Mutating an antibody Fv against an Actinomycetota core-binding domain protein

The target is the core-binding (CB) domain-containing protein from an Actinomycetota bacterium.

Target sequence: MASDSSIEIFLSHLSVERGMSKNTLQSYRRDLHSFQEFLSLRNRSISSAETADVEAFISSLKDGELKPSSIARTVVAIRILHVK

Starting Fv, with heavy (HC) and light (LC) chains each numbered sequentially: VH: QVQLLESGGKLVKPGGSLRLSCAASGFTSDNAAEIWIRQAPGKGLEWISYIDRFGGFRIYADSLMGRFTISRDNAKNSLYLQMNSLRTEDTAVYYCARTDGTDDYESLDDDYYPHWGQGTLVTVSS VL: DIVMTQSPLSLPVTPGEPASISCRSSQSLLSTNGKQRLEWYLQKPGQSPQLLIYLASNRLSGVPDRFSGSGSGTDFTLKISRVEAEDAGVYYCMQTVQTPFTFGGGTKVEIK

Folding the sequences together gives this model.
């Protein structure tokens, strides 16, 4: 799997630049690590992820029992990570 | 000393439902990837489902055609497999397996499955 | 789906002699982070599978050093330097580079 350090570095920047709470950052951390785990099961890294991989991940969340607010948070986390 | 123990296997008629449990004990972390594997009598091993270590997603073998649901209750240290619309082809010993688990997000790239239960037999027959 | 092909299907071995089991995959098992995502299992009669080797070549703690794994890409080998009676059973390889995870068909090692 791609380095977990890039996720942690990214979250550190969010903490400094946007002043996000620890609870919000921890929620994003879990979401981004789930995304990284999902990608690894498609033999992808965060850096090699394609649009189809992101769509598959979002679909897998919608097929589960997650609430719409949890899915929305995960989508936001993925968008923030990829804007870099 | 870590342990996984499956339960719930029994004889069920075609079209029936059954829920399997996998109880975990002795593990130091709840953040483990977990899988179900089955083995039909006299046959090889077939992976059937995956639940991620953080609870975000689940993946199923296409052969299940949406009939099975994997779930986990960390408060009870248990993994479940809900099986619906059972067919004779689902007759197998069902195993749960898991990774060591970790609270360290940086260790995710070494997933392997050293921990297996003893299996529970599901028989689907008229 | 990645097809895993094991050979031989059956392997009778005299105690003390070496054994070698091949596992070939229909595509590379090299993950994006450089790991060969291949595991070897032994299923003894009446028991659940037990992990022997992970990431193609790493021996799980407690597994005797007579077991060794090697290989990369699509071609992998499990060797037993001197087979003992308790090594009898069916050996499986499994790939975890992508879902669905898939197993080889098994190699039955018999002591005789």
């Amino acid at each position: 799997m791609a380095s977990d350090s890039s996720i942690e570095i990214f979250l550190s920047h969010l903490s400094v630049e946007r002043g996000m709470s620890k609870n919000t950052l921890q929620s994003y951390r879990r979401d981004l690590h789930s995304f990284q785990e999902f990608l690894s099961l498609r033999n992808r890294s965060i850096s090699s992820a394609e649009t189809a991989d992101v769509e598959a991940f979002i679909s897998s969340l919608k097929d589960g029992e997650l609430k719409p607010s949890s899915i929305a948070r995960t989508v936001v986390a993925i968008r923030i990570l990829h804007v870099k | 000393q870590v342990q996984l123990l499956e339960s719930g296997g029994k004889l069920v008629k075609p079209g029936g439902s059954l829920r399997l449990s996998c109880a975990a004990s002795g593990f130091t972390s709840d953040n483990a990837a977990e899988i179900w594997i089955r083995q039909a009598p006299g046959k090889g091993l077939e992976w059937i489902s995956y639940i991620d270590r953080f609870g975000g997603f689940r993946i199923y073998a296409d052969s299940l055609m949406g009939r099975f649901t994997i779930s986990r209750d960390n408060a009870k240290n248990s993994l479940y497999l809900q099986m619906n619309s059972l067919r004779t082809e689902d007759t197998a010993v069902y195993y749960c397996a898991r990774t060591d688990g970790t609270d360290d997000y940086e260790s995710l790239d070494d997933d392997y499955y050293p921990h297996w239960g003893q299996g529970t037999l599901v028989t689907v027959s008229s | 789906d990645i097809v895993m092909t094991q050979s031989p299907l059956s392997l009778p071995v005299t105690p003390g002699e070496p054994a070698s089991i091949s596992c070939r995959s229909s595509q590379s098992l090299l993950s994006t982070n450089g790991k060969q995502r291949l595991e070897w299992y032994l299923q003894k009669p009446g028991q659940s599978p037990q992990l022997l080797i992970y990431l193609a070549s790493n021996r799980l703690s407690g597994v005797p050093d007579r077991f060794s794994g090697s290989g990369s890409g699509t071609d992998f080998t499990l060797k037993i330097s001197r087979v003992e009676a308790e090594d009898a059973g069916v050996y499986y390889c499994m790939q975890t580079v992508q879902t669905p995870f898939t197993f080889g068909g098994g190699t039955k090692v018999e002591i005789k």

All structures and binding effects here are computed rather than measured, so read them as predictions.

The first mutant combines HC Tyr50Ser, Arg53Val and Phe54Asp. HC Tyr50 hydrogen-bonds to target Glu37 and touches target Leu41, HC Arg53 forms a salt bridge with that glutamate, and HC Phe54 rests against target His33. With these mutations present, the predicted hold on the target loosens sharply. The model cannot place the binder reliably. Removing two partners of target Glu37 while adding an acid nearby is a plausible cause.

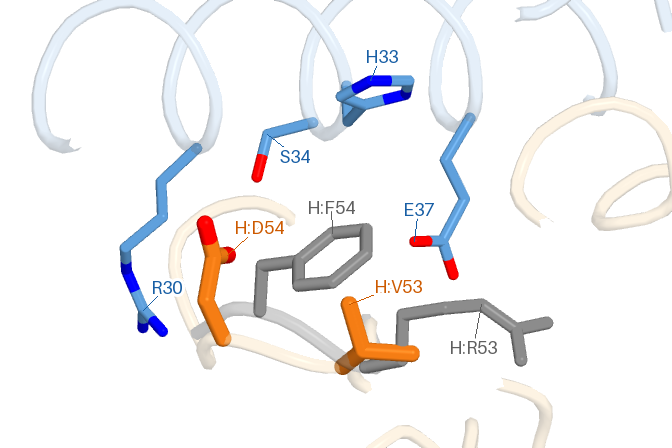
HC Phe54Asp and Arg53Val overlaid on the earlier pose near target His33 and Glu37, with old side chains gray, new ones orange and target residues blue. Throughout, dashed lines are the polar contacts of just the one model drawn; some don't hold up in repeat predictions, and the text doesn't count them.

Next come HC Phe57Arg, Glu106Asn and Leu108Lys. HC Phe57 lies against target Ser34, Glu37, Phe38, Leu41 and Phe57, HC Glu106 grazes target Ser5, and HC Leu108 meets target Met1 and His33. With these applied, binding is expected to be greatly reduced. No dependable pose emerges. Burying arginine in a largely hydrophobic patch is probably costly, though the three effects are not separated.

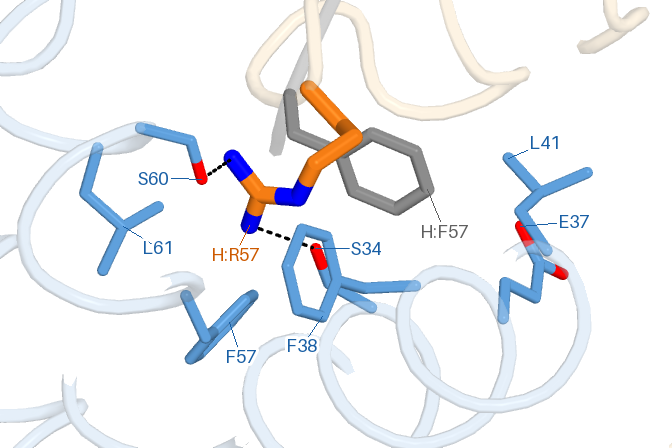
HC Phe57Arg beside target Phe38, Leu41 and Phe57.

The third mutant carries HC Tyr50Met, Gly56Ser and Phe57Met, replacing both rings that touch target Glu37 and Leu41, plus a glycine that skims target Ser34, Leu61 and Leu66. Computationally, it binds very unfavorably compared with the start, and its placement is uncertain. Methionine is hydrophobic, but may be a poor substitute for flat rings and the tyrosine's hydrogen bond.

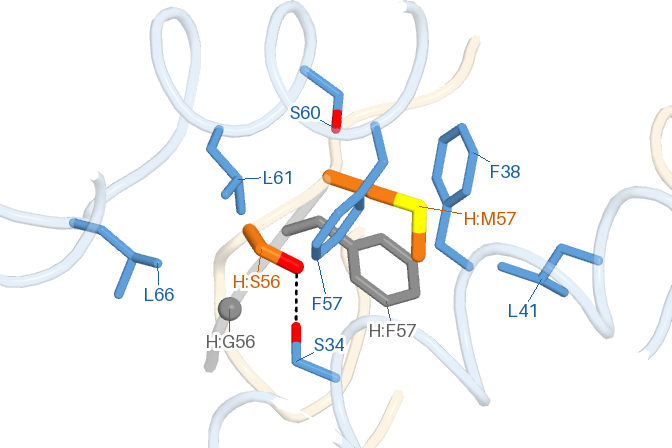
HC Phe57Met and Gly56Ser near target Phe38, Leu61 and Leu66.

HC Gly55Leu adds a side chain at a CDR-H2 position with no consistent target contact. Set against the start, its predicted binding is far inferior. The model settles on no pose, so contacts cannot explain the loss. Perhaps this version of the loop cannot accommodate leucine.

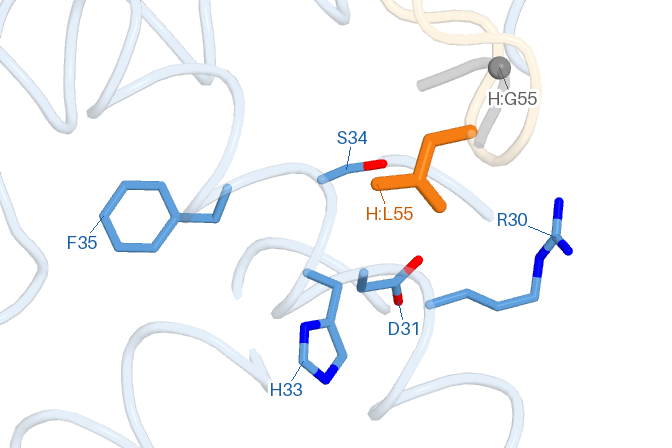
HC Gly55Leu overlaid on the earlier pose near target Asp31, Ser34 and Phe35.

LC Asn33Ser shortens a CDR-L1 residue that touches target Met1 and hydrogen-bonds to its backbone. Predicted affinity afterward is essentially unchanged, and the mutation is not kept. Serine retains the contact without the hydrogen bond, suggesting that this bond contributes little.

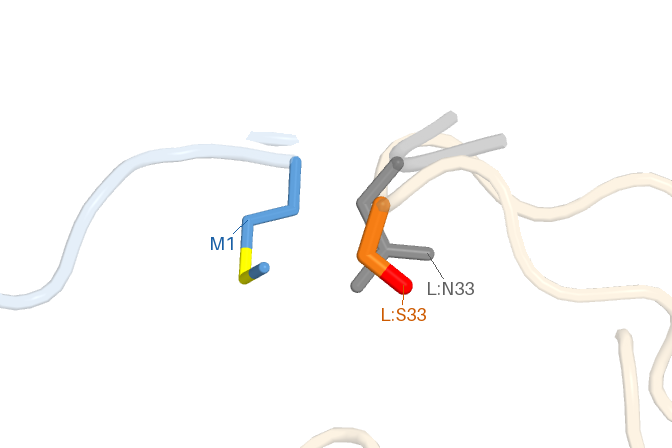
LC Asn33Ser next to target Met1.

HC Phe57Tyr adds a hydroxyl to the ring lying against target Phe38, Leu41 and Phe57. Versus the start, modelled affinity is much lower, with no trustworthy pose. This single mutation shows how sensitive the position is, probably because the hydroxyl is crowded or buried without a partner.

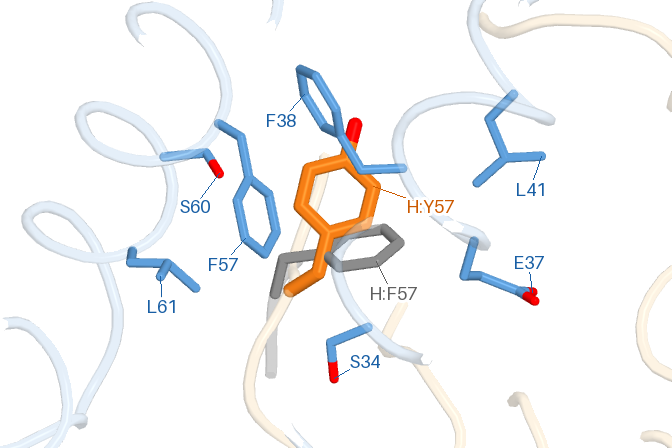
HC Phe57Tyr beside target Phe38, Leu41 and Phe57.

The next mutant joins HC Ala33Phe and Phe54Glu with LC Thr99Leu. The alanine brushes target Glu37, the phenylalanine contacts target His33, and the threonine touches target Leu41 and shares a backbone hydrogen bond with it. Given these mutations, the binder's grip is predicted to loosen greatly. No clear pose results. Added bulk or an acid near target Glu37 could each be responsible.

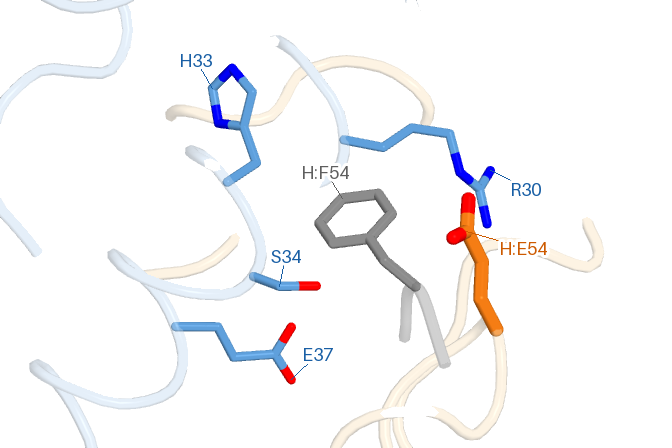
HC Phe54Glu overlaid on the earlier pose near target His33 and Glu37.

HC Phe57Val, Tyr105Phe and Leu108Ile change the ring on the hydrophobic patch and two CDR-H3 residues that between them touch target Met1, Arg29 and His33. With these applied, computed binding is heavily reduced, and the binder's position is unresolved. Valine may be too short to cover the patch, although the CDR-H3 mutations could contribute.

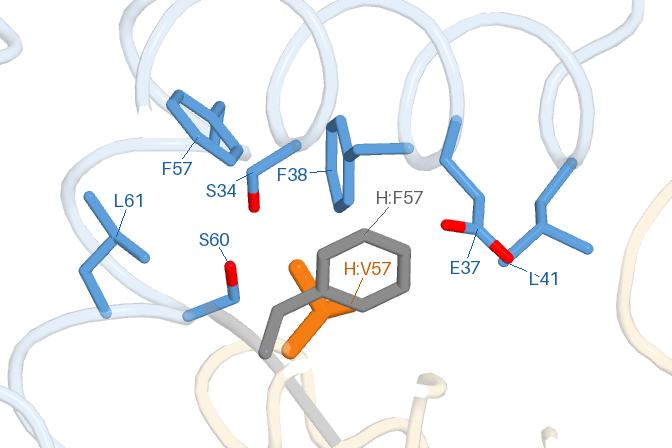
HC Phe57Val facing target Phe38, Leu41 and Phe57.

Now take HC Asp52Gly and Phe54Tyr with LC Gln98Arg. HC Asp52 hydrogen-bonds to target Ser34 but sits near the like charge of target Glu37. HC Phe54 contacts target His33, and LC Gln98 grazes target Leu41 and Asn43. Computationally, this mutant binds favorably compared with the start, and it becomes the best design so far.

HC Gly52 only brushes target Glu37, while HC Tyr54 lies against target Arg30, His33 and Ser34, with a backbone hydrogen bond to that arginine. LC Arg98 stays peripheral, and HC Phe57 trades target Ser34 for Ser60. Relief of charge repulsion is an attractive explanation, but this mutant does not isolate it.

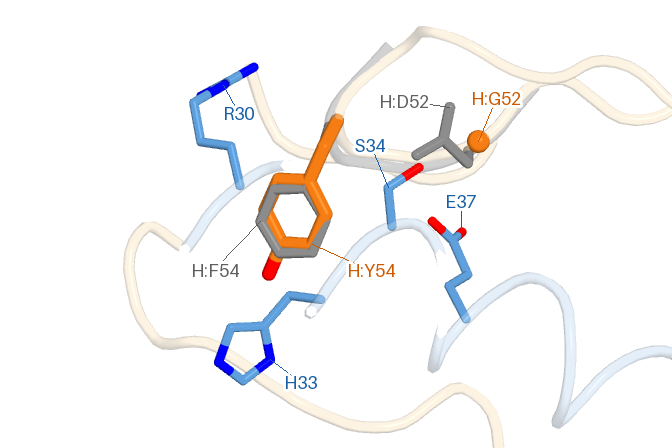
HC Phe54Tyr and Asp52Gly with target Arg30, His33, Ser34 and Glu37.

On that new background come HC Glu106Asp and Leu108Asp with LC Thr32Val. Here HC Glu106 skims target Met1, HC Leu108 touches target Ser40, and LC Thr32 contacts target Asn43 and Arg44, with a backbone hydrogen bond to the former. Set against the best design so far, predicted binding is about the same, so none is kept. LC Val32 preserves the threonine's contacts. HC Asp108 hydrogen-bonds to the backbone of target Met1, but HC Asp106 and Asp108 approach target Glu8 and Asp4 respectively, so gains and repulsions may cancel.

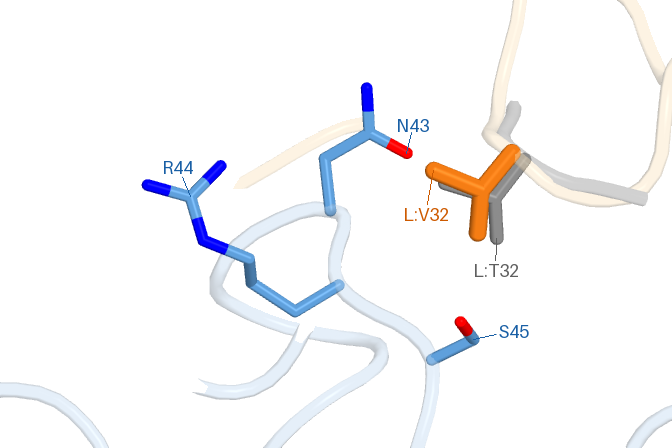
LC Thr32Val beside target Asn43, Arg44 and Ser45.

LC Phe101Leu shrinks a CDR-L3 residue that touches target Leu41. Predicted affinity is effectively unchanged, and phenylalanine stays. Leucine makes no lasting target contact, while HC Arg58 gains a backbone hydrogen bond with target Ser60. The ring's contact seems either minor or compensated.

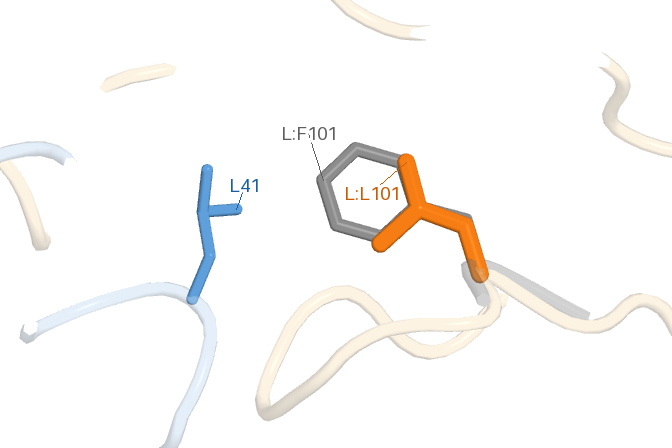
LC Phe101Leu near target Leu41.

Another mutant combines HC Phe57Met and Tyr105Arg with LC Ser31Tyr. The phenylalanine covers the hydrophobic patch, the tyrosine lies against target Arg29 and His33, and the serine grazes target Asn43. With all three present, the modelled hold loosens considerably. HC Met57 still reaches target Glu37, Phe38 and Leu41 but misses target Phe57 and Ser60, and HC Ile59 loses target Phe38. HC Arg105 makes only glancing contacts. LC Tyr31 meets target Ser40 and Asn43, and CDR-H3 gains hydrogen bonds, but these apparently cannot make up for the lost packing.

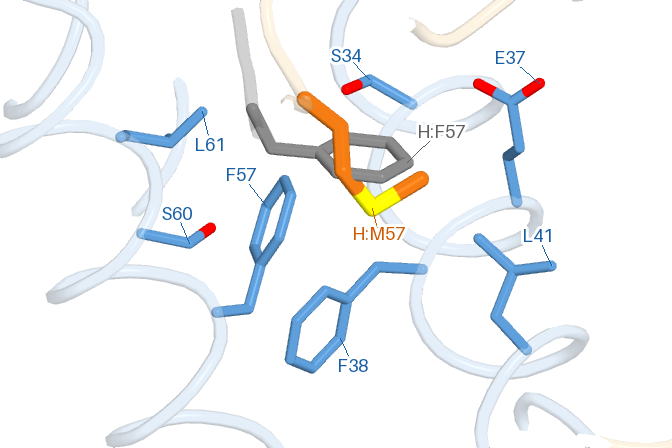
HC Phe57Met with target Phe38, Leu41, Phe57 and Ser60.

HC Tyr54Phe reverts the residue lying against target Arg30, His33 and Ser34. With it applied, binding is expected to be maintained, and tyrosine stays. Phenylalanine keeps only the packing against target Arg30. The hydroxyl therefore looks dispensable, which points to HC Asp52Gly, LC Gln98Arg or both as the source of the earlier gain.

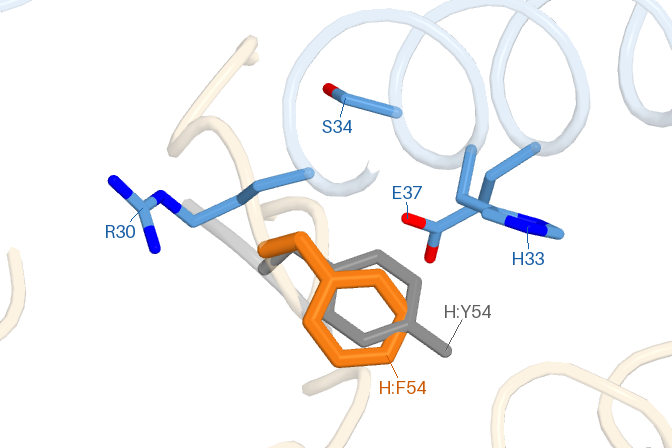
HC Tyr54Phe near target Arg30, His33 and Ser34.

HC Phe57Arg now comes alone, replacing the ring that touches target Glu37, Phe38, Leu41, Phe57 and Ser60. Computationally, it binds far less favorably than the best design so far, and no reliable pose is found. Arginine by itself is enough to do the damage, probably because its charge suits this greasy surface poorly.

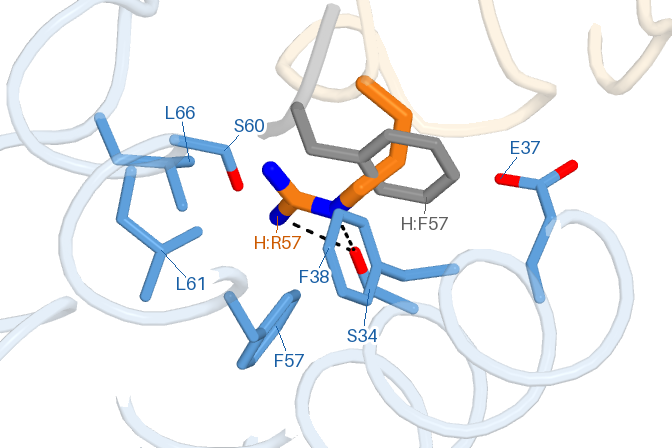
HC Phe57Arg near target Phe38, Phe57 and Leu61.

HC Gly55Leu is also tried on this background, where the glycine lightly touches target Ser34. Set against the best design so far, its predicted binding is superior, and it is carried forward. Leucine nestles against target Asp31, Ser34, Leu61, Leu66 and Thr74, and HC Arg58 gains a backbone hydrogen bond with target Ser60.

Burying more hydrophobic surface likely explains the gain. Yet the same mutation is strongly unfavorable on the starting design, so its effect depends on one or more of the three mutations adopted since. One possibility is that HC Gly52 gives the loop the freedom to seat the leucine.

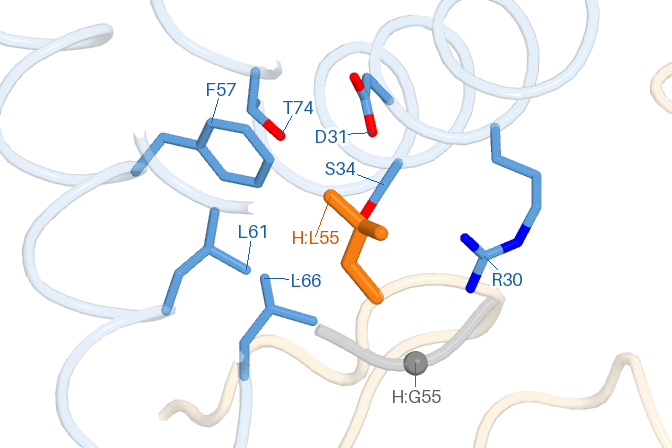
HC Gly55Leu with target Asp31, Ser34, Leu61, Leu66 and Thr74.

Next is HC Tyr50Asp with LC Leu30Met and Val97Arg. The tyrosine hydrogen-bonds to target Glu37 and touches target Leu41, while both LC residues engage target Asn43, the leucine through a backbone hydrogen bond. Predicted affinity afterward is greatly reduced. HC Asp50 merely grazes target Leu41, and HC Tyr54 loses its bond to target Arg30. LC Arg97 hydrogen-bonds to target Asn43, but LC Met30 and Thr32 let go of it. Swapping a partner of target Glu37 for an acid probably hurts, as may the LC losses.

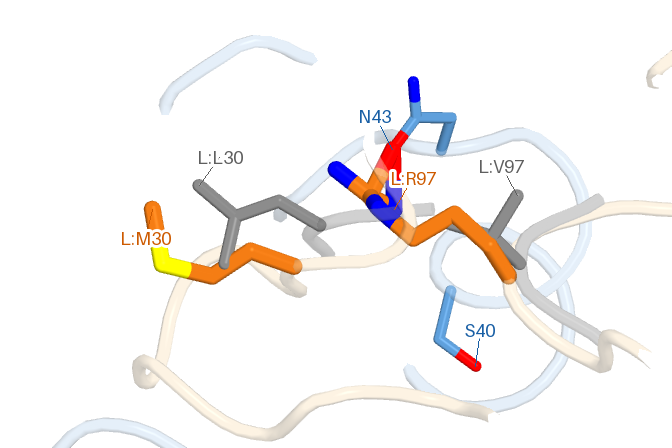
LC Val97Arg and Leu30Met near target Ser40 and Asn43.

HC Gly52Phe puts a large ring where glycine just brushes target Glu37. Versus the best design so far, computed affinity is much lower. The ring contacts target Ser34 and Glu37, and HC Asp30 gains a salt bridge with target Arg30. However, HC Tyr50 and Arg53 stop packing against target Glu37, and the arginine loses its backbone hydrogen bond there. The ring appears to crowd out better interactions.

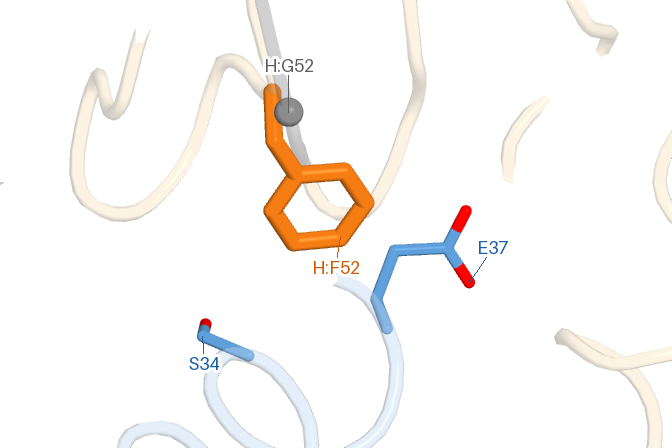
HC Gly52Phe beside target Ser34 and Glu37.

The best design overall carries HC Asp52Gly, Phe54Tyr and Gly55Leu plus LC Gln98Arg. It is predicted to bind far better than the start, with a confidently modelled interface.

Final sequence: VH: QVQLLESGGKLVKPGGSLRLSCAASGFTSDNAAEIWIRQAPGKGLEWISYIGRYLGFRIYADSLMGRFTISRDNAKNSLYLQMNSLRTEDTAVYYCARTDGTDDYESLDDDYYPHWGQGTLVTVSS VL: DIVMTQSPLSLPVTPGEPASISCRSSQSLLSTNGKQRLEWYLQKPGQSPQLLIYLASNRLSGVPDRFSGSGSGTDFTLKISRVEAEDAGVYYCMQTVRTPFTFGGGTKVEIK

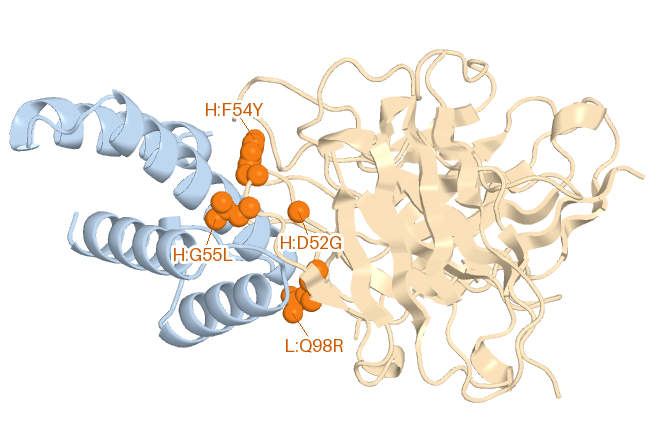
The whole final complex, with the target pale blue, the binder pale orange and side chains that differ from the start as orange spheres.

For this target, the predictions favor an interface built around CDR-H2. HC 57 wants phenylalanine against target Phe38, Leu41 and Phe57, with HC Ile59 alongside. Leucine at HC 55 extends that coverage to target Leu61 and Leu66, but helps only on the background with the other three retained mutations. Target Glu37 appears best served by HC Tyr50 and Arg53, with a tiny, uncharged residue at HC 52. Either tyrosine or phenylalanine suits HC 54, near target Arg30.

At the edges, HC Tyr105 covers target Arg29, Arg30 and His33, and the LC holds target Leu41 through Arg44 by packing and backbone hydrogen bonds. Modest changes at LC 32, 33 and 101 are tolerated without predicted benefit. The predictions argue against replacing HC Phe57, even with tyrosine, and against a bulky ring at HC 52. Acids at HC 50, 52 or 54, close to target Glu37, also look worth avoiding, though that evidence comes only from combined mutations.